# Design review of an antibody Fv against a DUF2492 family protein

The target is a DUF2492 family protein, or possibly one domain of it. Its binding site covers a helical face and the neighbouring loops and strands.

Target sequence: MSQSVHGHEVMEMMLAQGGQFTRASLKQAMAKRFGAEARFHTCSASEMDAEALIDFLAARGKFIDSAEGFQTRADKICNHG

Starting Fv: VH: EVQLVESGGGLIQPGGSLRLSCAASGLTSDAYLMSWVRQAPGKGLEWVSVILQSGQTYYADSVKGRFTISRDNSKNTLYLQMNSLRAEDTAVYYCAREYNGDVSWGQGTLVTVSS VL: DIQMTQSPSSLSASVGDRVTITCQASQDISDDLNWYQQKPGKAPKLLIYDATTLQTGVPSRFSGSGSGTDFTFTISSLQPEDIATYYCQQIATFKTTFGQGTRLEIK

Predicted starting complex, target first:
């Protein structure tokens, strides 16, 4: 049974792995960690595939850019309460 | 610097069709959103549609089924195909690009739907 | 859809006054809220993103606060060039929504 993966879990994976990501390497890491057909959500948005979540997080300022790629901003994970 | 220039606005009768374009330059990332936002004369801002880098699209309920957002990456151009136009679609139409928390806007193009 | 209720709809204040505008979201949007300034005949200009983060080049007299459902935008000391309409926008979903706007005038 496929459950929707919270963007928080994706951001935690990025922090745990460390280093920098590109759109392609993050999509690959998400597929490896959560499965290629995983669906994703945030506190306020649901029913995203991996590419939609990445585009959402990037556009909405959830990443820190660098010369080598990007990494998540840990303080931008939404609160569940 | 990101620059966005809209074109294609004009006067059209109800029931007509119009295609808006937004030429983008200065884009430096492959993970961003492109949107159309409109503003009726003397009124507030209303989001219309968004297209993701993946090609996925979302629409405001007021335009779903009548408007189609698309893009041509080879030309860095965003489009809005507007069909079955109504008087309430009269507005300045802005394109916008969202990246890294920032939002860049074009100057807008006026669409007037009137008999 | 998430509805944004902005108050007041219009406001008149003197140069040097502290100005406060509020937005209320119909559901919890965390800090996913932008504030814009729009001058007549111009495109909106982003002032604050993620409720509290000042955009580059925006004067420090502008600030934002709040999270969840209740948000506040403040101009600490109103200047003549701040005459504009101000909008909040929730960015928690792809189908974003704007408040109805606050028209600010100098009296």
């Amino acid at each position: 049974m496929s459950q929707s993966v919270h963007g928080h879990e994706v951001m935690e994976m990025m922090l745990a792995q460390g280093g920098q990501f590109t759109r392609a390497s993050l999509k690959q890491a998400m597929a490896k960690r959560f499965g290629a057909e995983a669906r994703f959500h945030t506190c306020s948005a649901s029913e995203m595939d991996a590419e939609a979540l990445i585009d959402f997080l990037a556009a909405r300022g959830k990443f820190i850019d660098s010369a080598e790629g990007f990494q998540t901003r840990a303080d931008k994970i939404c609160n569940h309460g | 610097e990101v620059q966005l220039v809209e074109s294609g606005g004009g006067l059209i009768q109800p029931g007509g069709s119009l295609r808006l374009s937004c030429a983008a330059s200065g884009l430096t990332s492959d993970a961003y959103l492109m949107s159309w936002v409109r503003q009726a004369p003397g009124k507030g801002l209303e989001w219309v549609s968004v297209i993701l880098q993946s090609g996925q699209t979302y629409y405001a309920d007021s335009v779903k089924g009548r408007f189609t957002i698309s893009r041509d990456n080879s030309k860095n151009t965003l489009y809005l195909q507007m069909n079955s136009l109504r008087a309430e679609d009269t507005a300045v139409y802005y394109c916008a690009r969202e990246y890294n928390g920032d939002v860049s806007w074009g100057q807008g193009t006026l669409v007037t739907v009137s008999s | 859809d998430i509805q944004m209720t902005q108050s007041p709809s219009s406001l008149s204040a003197s140069v040097g006054d502290r100005v406060t505008i509020t937005c209320q979201a119909s559901q919890d949007i965390s800090d996913d809220l932008n504030w814009y300034q729009q001058k007549p005949g111009k495109a909106p200009k982003l002032l604050i993103y993620d409720a509290t983060t000042l955009q580059t080049g925006v004067p420090s007299r502008f600030s934002g606060s709040g999270s969840g459902t209740d948000f506040t935008f403040t101009i600490s000391s109103l200047q003549p060039e701040d005459i504009a309409t101000y909008y909040c926008q929730q960015i928690a979903t792809f189908k974003t929504t704007f408040g109805q706007g606050t028209r600010l005038e100098i009296k």

Residues are numbered sequentially along each chain, not by an antibody scheme. All structures and binding effects here are computed, and none has been measured. Each mutant is made from and compared with the incumbent, the best design so far.

Mutant 1. Light-chain D32Y replaces a CDR-L1 aspartate that forms a salt bridge with target K62. After this edit, the binder is predicted to hold the target far more tightly than the starting design does. The tyrosine lies against target F56, R60 and K62, while light-chain D31 takes over the salt bridge and several heavy-chain contacts shift. The ring probably adds buried surface without sacrificing the charge pairing. This mutant becomes the incumbent.

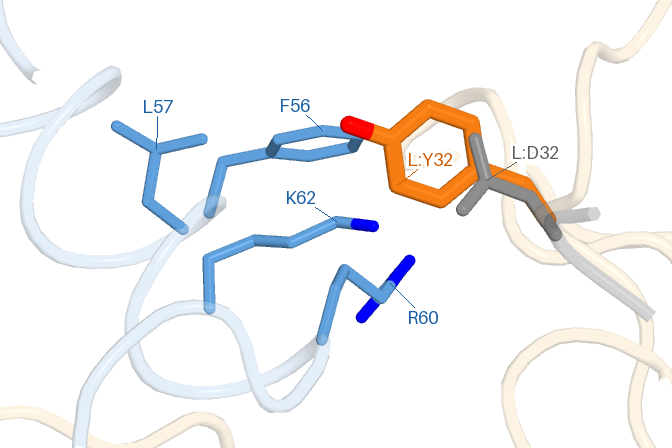
Light-chain D32Y is shown with the old side chain in gray, the new one in orange, and target F56, L57, R60 and K62 in blue. In every panel, a dashed line is a polar contact in that particular model; only those that persist from model to model count as bonds in the text.

Mutant 2. Heavy-chain A31I enlarges a CDR-H1 alanine that only grazes target R23, I54, D55 and A58. The modelled complex is likely tighter than the incumbent's. Isoleucine rests against target R23, A58 and F70, and the heavy-chain contacts around target D55 rearrange. The branched hydrocarbon seems to fill space that alanine leaves open. The edit is carried forward.

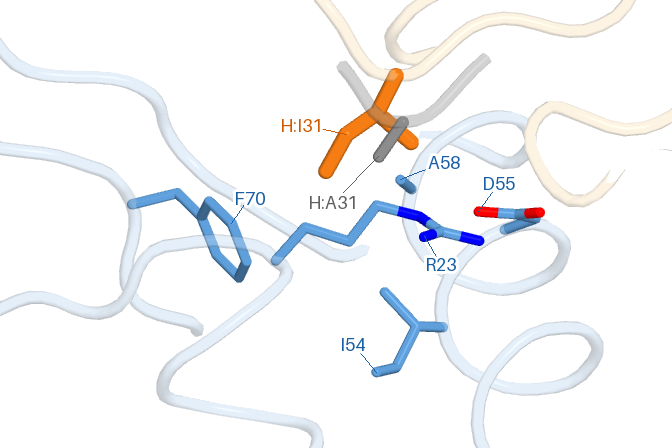
Heavy-chain A31I is shown with target R23, I54, D55, A58 and F70.

Mutant 3. Heavy-chain G101T adds a side chain to a CDR-H3 glycine whose backbone hydrogen-bonds to that of target A59. Relative to the incumbent, the predicted interaction is neither stronger nor weaker. Threonine keeps the bond and meets target R60, while the light chain loses a bond to target H80 and reshuffles its contacts with target C43. Gains and losses may cancel, and the incumbent stays.

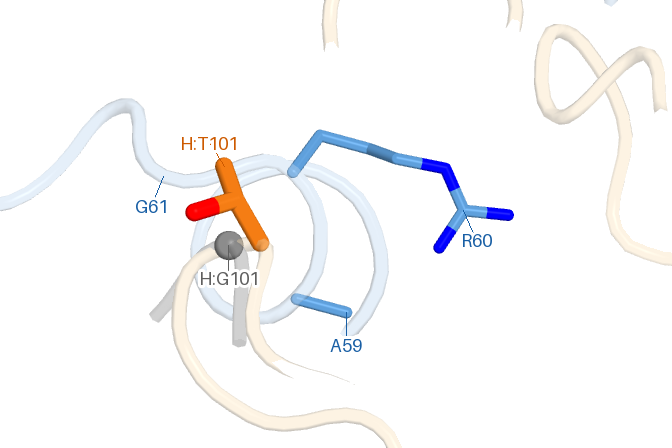
Heavy-chain G101T is shown with target A59, R60 and G61.

Mutant 4. Light-chain S30Y changes a CDR-L1 serine that sits against target C43. With this edit, the binder is expected to hold the target more loosely than the incumbent does. Tyrosine touches target C43 and S44 and hydrogen-bonds to the former's backbone, but light-chain D28 loses its contacts with target C43, S44 and H80. The ring may displace its own loop, at a cost that a new bond from light-chain A92 to target S44 does not repay. The edit is dropped.

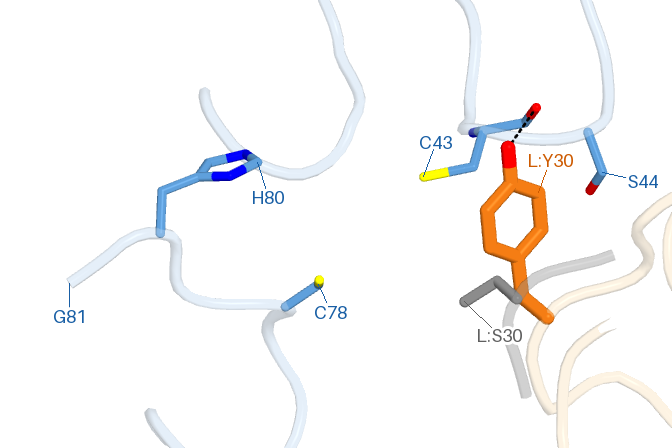
Light-chain S30Y is shown with target C43, S44, C78, H80 and G81.

Mutant 5. Light-chain S30P puts proline in place of the same serine beside target C43. The computed complex is likely no different in strength from the incumbent's. Proline contacts target C43 and C78, and light-chain D28 loses its packing on target C43 but keeps its hydrogen bonds. A compact residue appears easier to accommodate here than tyrosine. Serine stays.

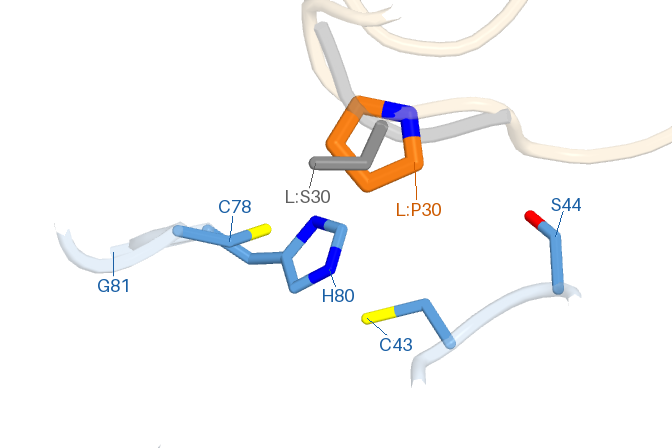
Light-chain S30P is shown with target C43, S44, C78, H80 and G81.

Mutant 6. Heavy-chain Y58F+N100T changes a CDR-H2 tyrosine with no lasting target contact and a CDR-H3 asparagine bonded, backbone to backbone, to target A58. Relative to the incumbent, the pair makes the predicted interaction weaker. Phenylalanine makes no lasting contact either, and threonine keeps the bond. Heavy-chain Q53 and Y99 gain some packing, but heavy-chain L52 and S54 lose contacts with target D55, and heavy-chain Q56 loses its bond to target D49. A less settled CDR-H2 may be the cause, though neither edit can be blamed alone. Both are dropped.

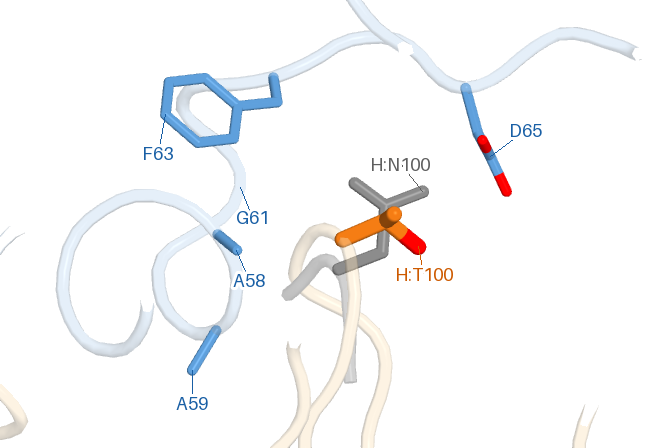
Heavy-chain N100T is shown with target A58, A59, G61, F63 and D65.

Mutant 7. Heavy-chain Q53R+N100E changes the asparagine bonded to target A58, along with a CDR-H2 glutamine that leans on target R23 and bonds through its backbone to target D55. The modelled complex is likely far looser than the incumbent's. Those contacts all survive, and glutamate adds packing and a bond to the backbone of target D65. However, it brings its negative charge close to that aspartate, while arginine lies against the positive target R23. Repulsion is plausible at either place, and this mutant cannot separate them. Neither edit is kept.

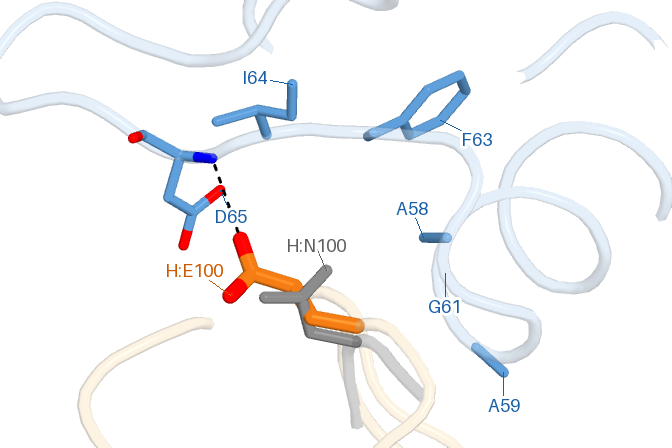
Heavy-chain N100E is shown with target A58, A59, G61, F63, I64 and D65.

Mutant 8. Heavy-chain S54W replaces a CDR-H2 serine that touches target E51 and bonds through its backbone to target D55. After the edit, the binder is predicted to hold on far more loosely than the incumbent. Tryptophan spreads over target R23, K27, E51 and D55 and adds a hydrogen bond to the last, so the contacts alone do not explain the result. One possibility is that the large ring screens these charged groups from water. Serine stays.

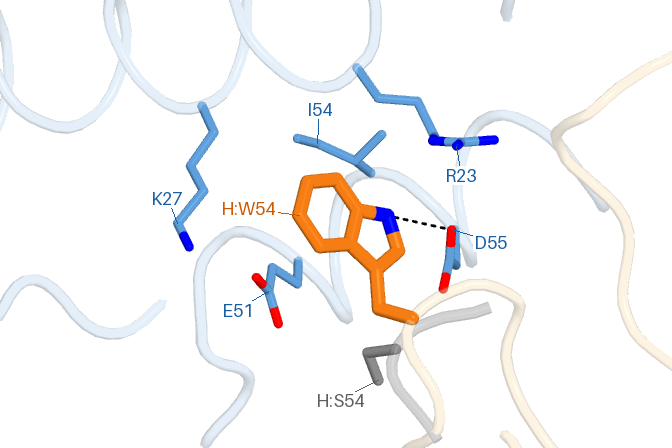
Heavy-chain S54W is shown with target R23, K27, E51, I54 and D55.

Mutant 9. Heavy-chain D30S+N100F changes a CDR-H1 aspartate with no persistent target contact and, again, the asparagine bonded to target A58. Relative to the incumbent, the pair makes the computed interaction stronger. Serine hydrogen-bonds to target D65, while phenylalanine keeps the backbone bond and settles among target A58, F63, I64, D65 and F70. Heavy-chain I31 and L33 also reach target D55, though light-chain D28 loses its bond to target H80. Covering a largely nonpolar patch and removing an acid near target D65 could both help, and their shares are unknown. Both edits join the incumbent.

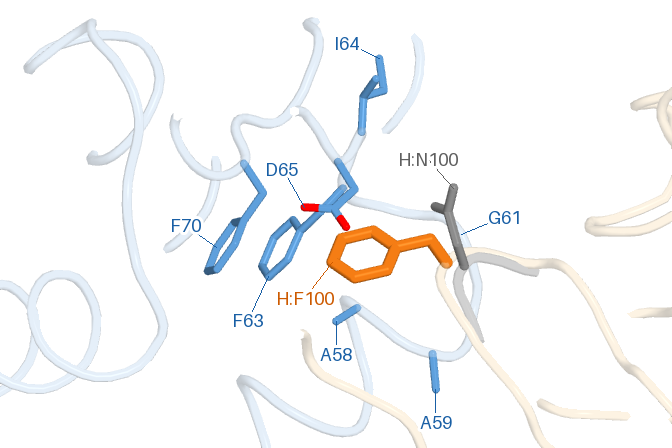
Heavy-chain N100F is shown with target A58, A59, G61, F63, I64, D65 and F70.

Mutant 10. Heavy-chain L52K replaces a CDR-H2 leucine lying against target A52 and D55. With lysine, the binder is expected to hold the target far more loosely than the incumbent does. The new side chain only brushes target A52 and forms no salt bridge with target D55. Heavy-chain I31 and L33 lose their packing on that aspartate, and heavy-chain S30 loses its bond to target D65. Leucine probably provides a close nonpolar fit that also helps seat CDR-H1, and it is retained.

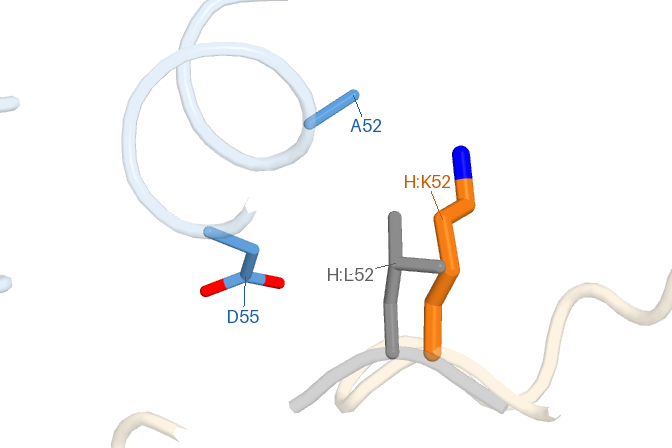
Heavy-chain L52K is shown with target A52 and D55.

Mutant 11. Heavy-chain Y99F removes the hydroxyl from a CDR-H3 tyrosine that hydrogen-bonds to target D65. The modelled complex is likely about as tight as the incumbent's. Phenylalanine scarcely reaches target D65, so the lost bond seems to contribute little, perhaps because water can replace it. The incumbent stands.

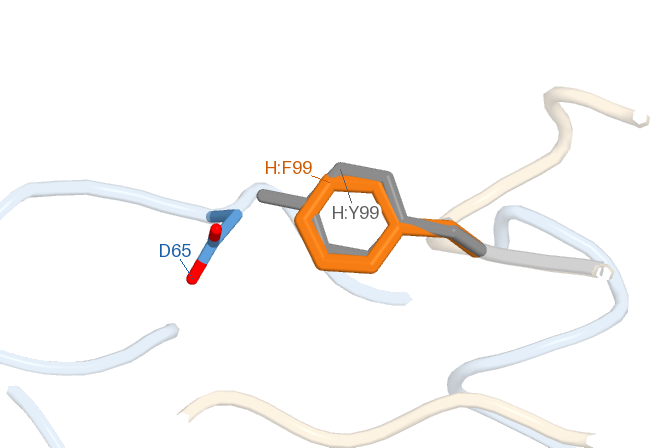
Heavy-chain Y99F is shown with target D65.

Mutant 12. Heavy-chain Q53W replaces the glutamine that contacts target R23 and bonds through its backbone to target D55. Relative to the incumbent, the edit neither strengthens nor weakens the predicted interaction. Tryptophan makes the same contacts, which suggests that this position has room for bulk but gains nothing from it. Glutamine stays.

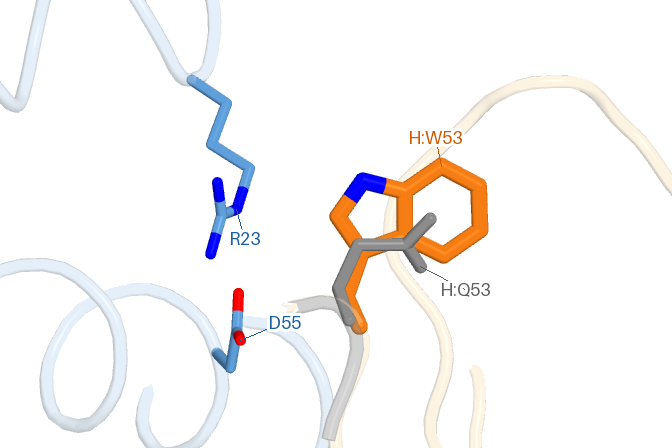
Heavy-chain Q53W is shown with target R23 and D55.

Mutant 13. Heavy-chain L33M changes a CDR-H1 leucine resting on target D55 and A59. After the edit, the binder is predicted to hold on about as tightly as the incumbent. Methionine keeps only the contact with target A59, and light-chain D28 regains its bond to target H80. A similarly sized nonpolar residue appears to serve equally well. The edit is not kept.

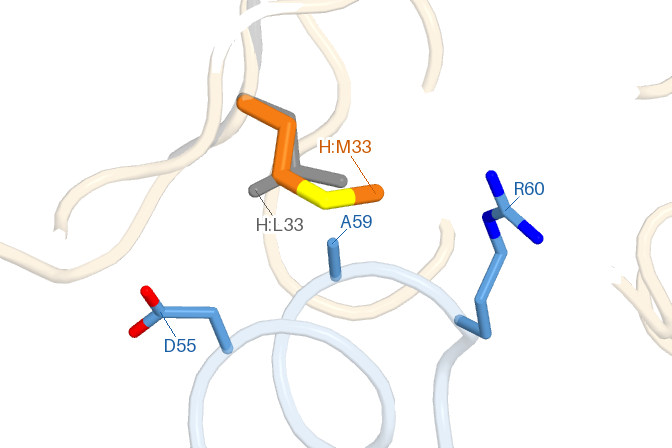
Heavy-chain L33M is shown with target D55, A59 and R60.

Mutant 14. Light-chain D50G removes a CDR-L2 side chain that forms a salt bridge with target K62. The computed complex is likely no tighter or looser than the incumbent's. Glycine has no stable contact with the target, but light-chain D31 still pairs with the lysine, which may make the other acid redundant. The incumbent is unchanged.

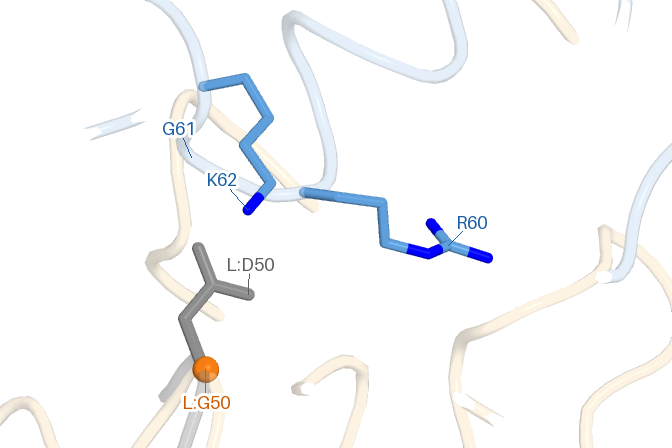
Light-chain D50G is shown with target R60, G61 and K62.

Mutant 15. Light-chain T93S trims a CDR-L3 threonine that touches target S44 and bonds through its backbone to target R60. Relative to the incumbent, the predicted strength is about the same. Serine keeps the bond and loses the packing. Light-chain Q27 gains a bond to target S44, and heavy-chain L33 slips off target D55. The threonine methyl seems dispensable, but the incumbent stands.

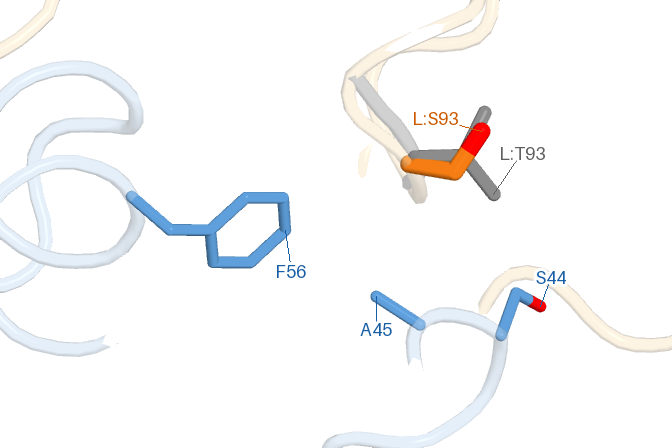
Light-chain T93S is shown with target S44, A45 and F56.

Mutant 16. Light-chain D28G replaces a CDR-L1 aspartate that lies against target C43 and bonds through its backbone to target S44. With glycine, the binder is expected to hold the target about as firmly as the incumbent does. The backbone bond persists, and light-chain Y32 picks up contact with target C43. The main chain probably matters more here than the side chain. The edit is not carried forward.

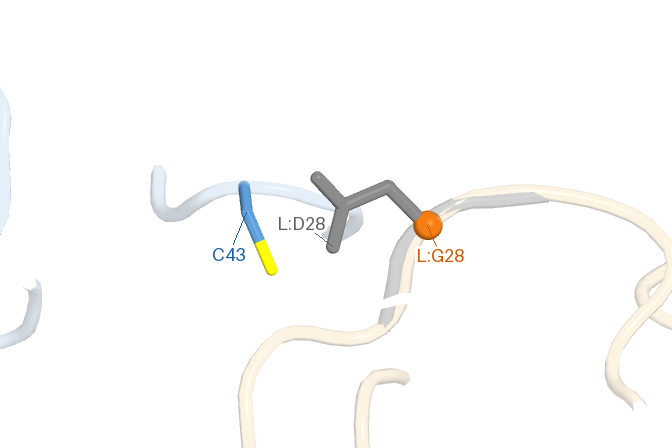
Light-chain D28G is shown with target C43.

Mutant 17. Light-chain D31N neutralizes a CDR-L1 aspartate that forms a salt bridge with target K62. The modelled complex likely matches the incumbent's in strength. Asparagine hydrogen-bonds to the lysine, and light-chain D50 still supplies a negative partner, which is presumably enough. Aspartate stays.

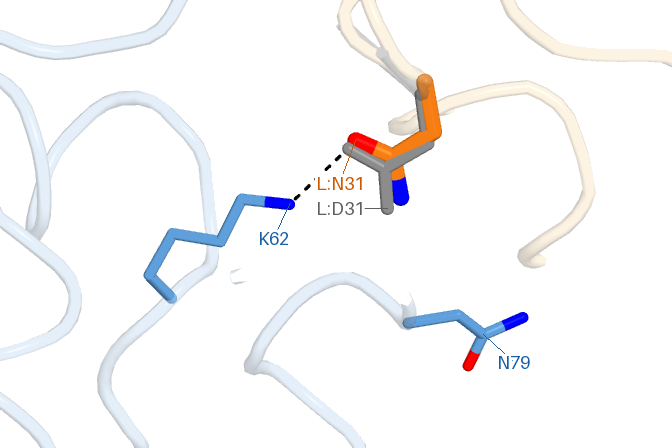
Light-chain D31N is shown with target K62 and N79.

Mutant 18. Light-chain T93D puts an acid in place of the threonine that touches target S44 and bonds to target R60. Relative to the incumbent, the computed interaction is neither stronger nor weaker. Aspartate keeps the backbone bond without forming a salt bridge, and the other contacts shift as they do with serine. This again suggests that the position works through its backbone. The incumbent stays.

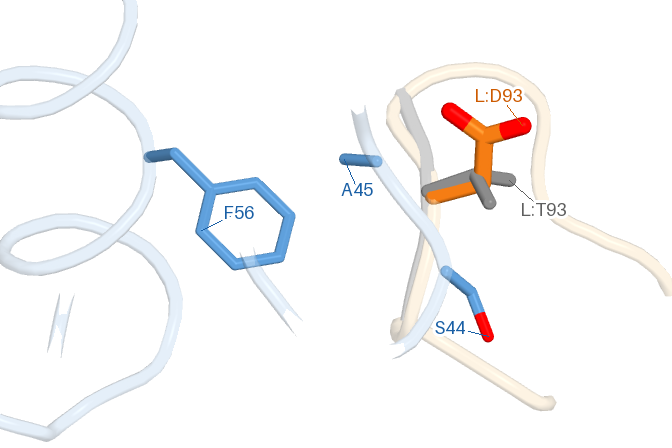
Light-chain T93D is shown with target S44, A45 and F56.

The best design overall is mutant 9, which carries light-chain D32Y and heavy-chain D30S+A31I+N100F. It is predicted to bind far more tightly than the starting Fv, and its interface is modelled with confidence.

Final Fv: VH: EVQLVESGGGLIQPGGSLRLSCAASGLTSSIYLMSWVRQAPGKGLEWVSVILQSGQTYYADSVKGRFTISRDNSKNTLYLQMNSLRAEDTAVYYCAREYFGDVSWGQGTLVTVSS VL: DIQMTQSPSSLSASVGDRVTITCQASQDISDYLNWYQQKPGKAPKLLIYDATTLQTGVPSRFSGSGSGTDFTFTISSLQPEDIATYYCQQIATFKTTFGQGTRLEIK

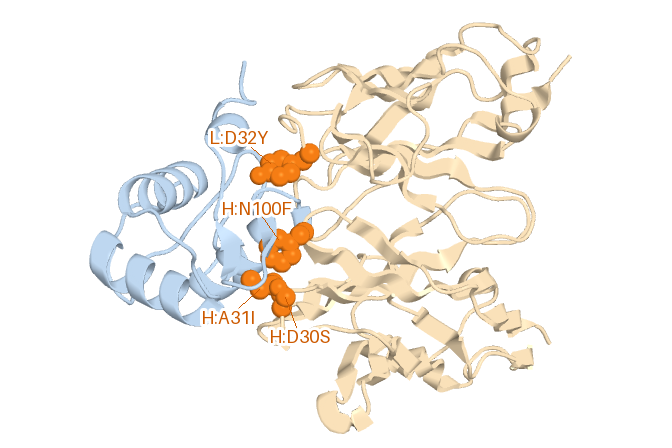
The whole final complex is shown with the target in pale blue, the binder in pale orange, and the side chains that differ from the start as orange spheres.

The predictions favor aromatic or nonpolar side chains on the target's nonpolar patches. The clearest cases are light-chain Y32, against target F56, R60 and K62, and heavy-chain I31, against target A58 and F70. Heavy-chain F100, over target F63, I64 and F70, is favored jointly with the small, neutral heavy-chain S30 beside target D65. Along the helix, heavy-chain position 52 strongly prefers leucine to lysine, and heavy-chain position 33 accepts leucine or methionine.

The favored design also keeps backbone hydrogen bonds to target S44, D55, A58, A59 and R60. Heavy-chain E98 pairs with target R60, light-chain I91 lies against it, and light-chain F94 covers target M48, A52 and F56, although no mutant tests these binder positions. Near target K62, either light-chain D31 or D50 can be given up, but losing both is untested.

The predictions argue against bulky rings at heavy-chain position 54 and light-chain position 30, even though both make new contacts, and against lysine at heavy-chain position 52. With less certainty, because the edits come as a pair, they also favor keeping like charges away from target R23 and D65.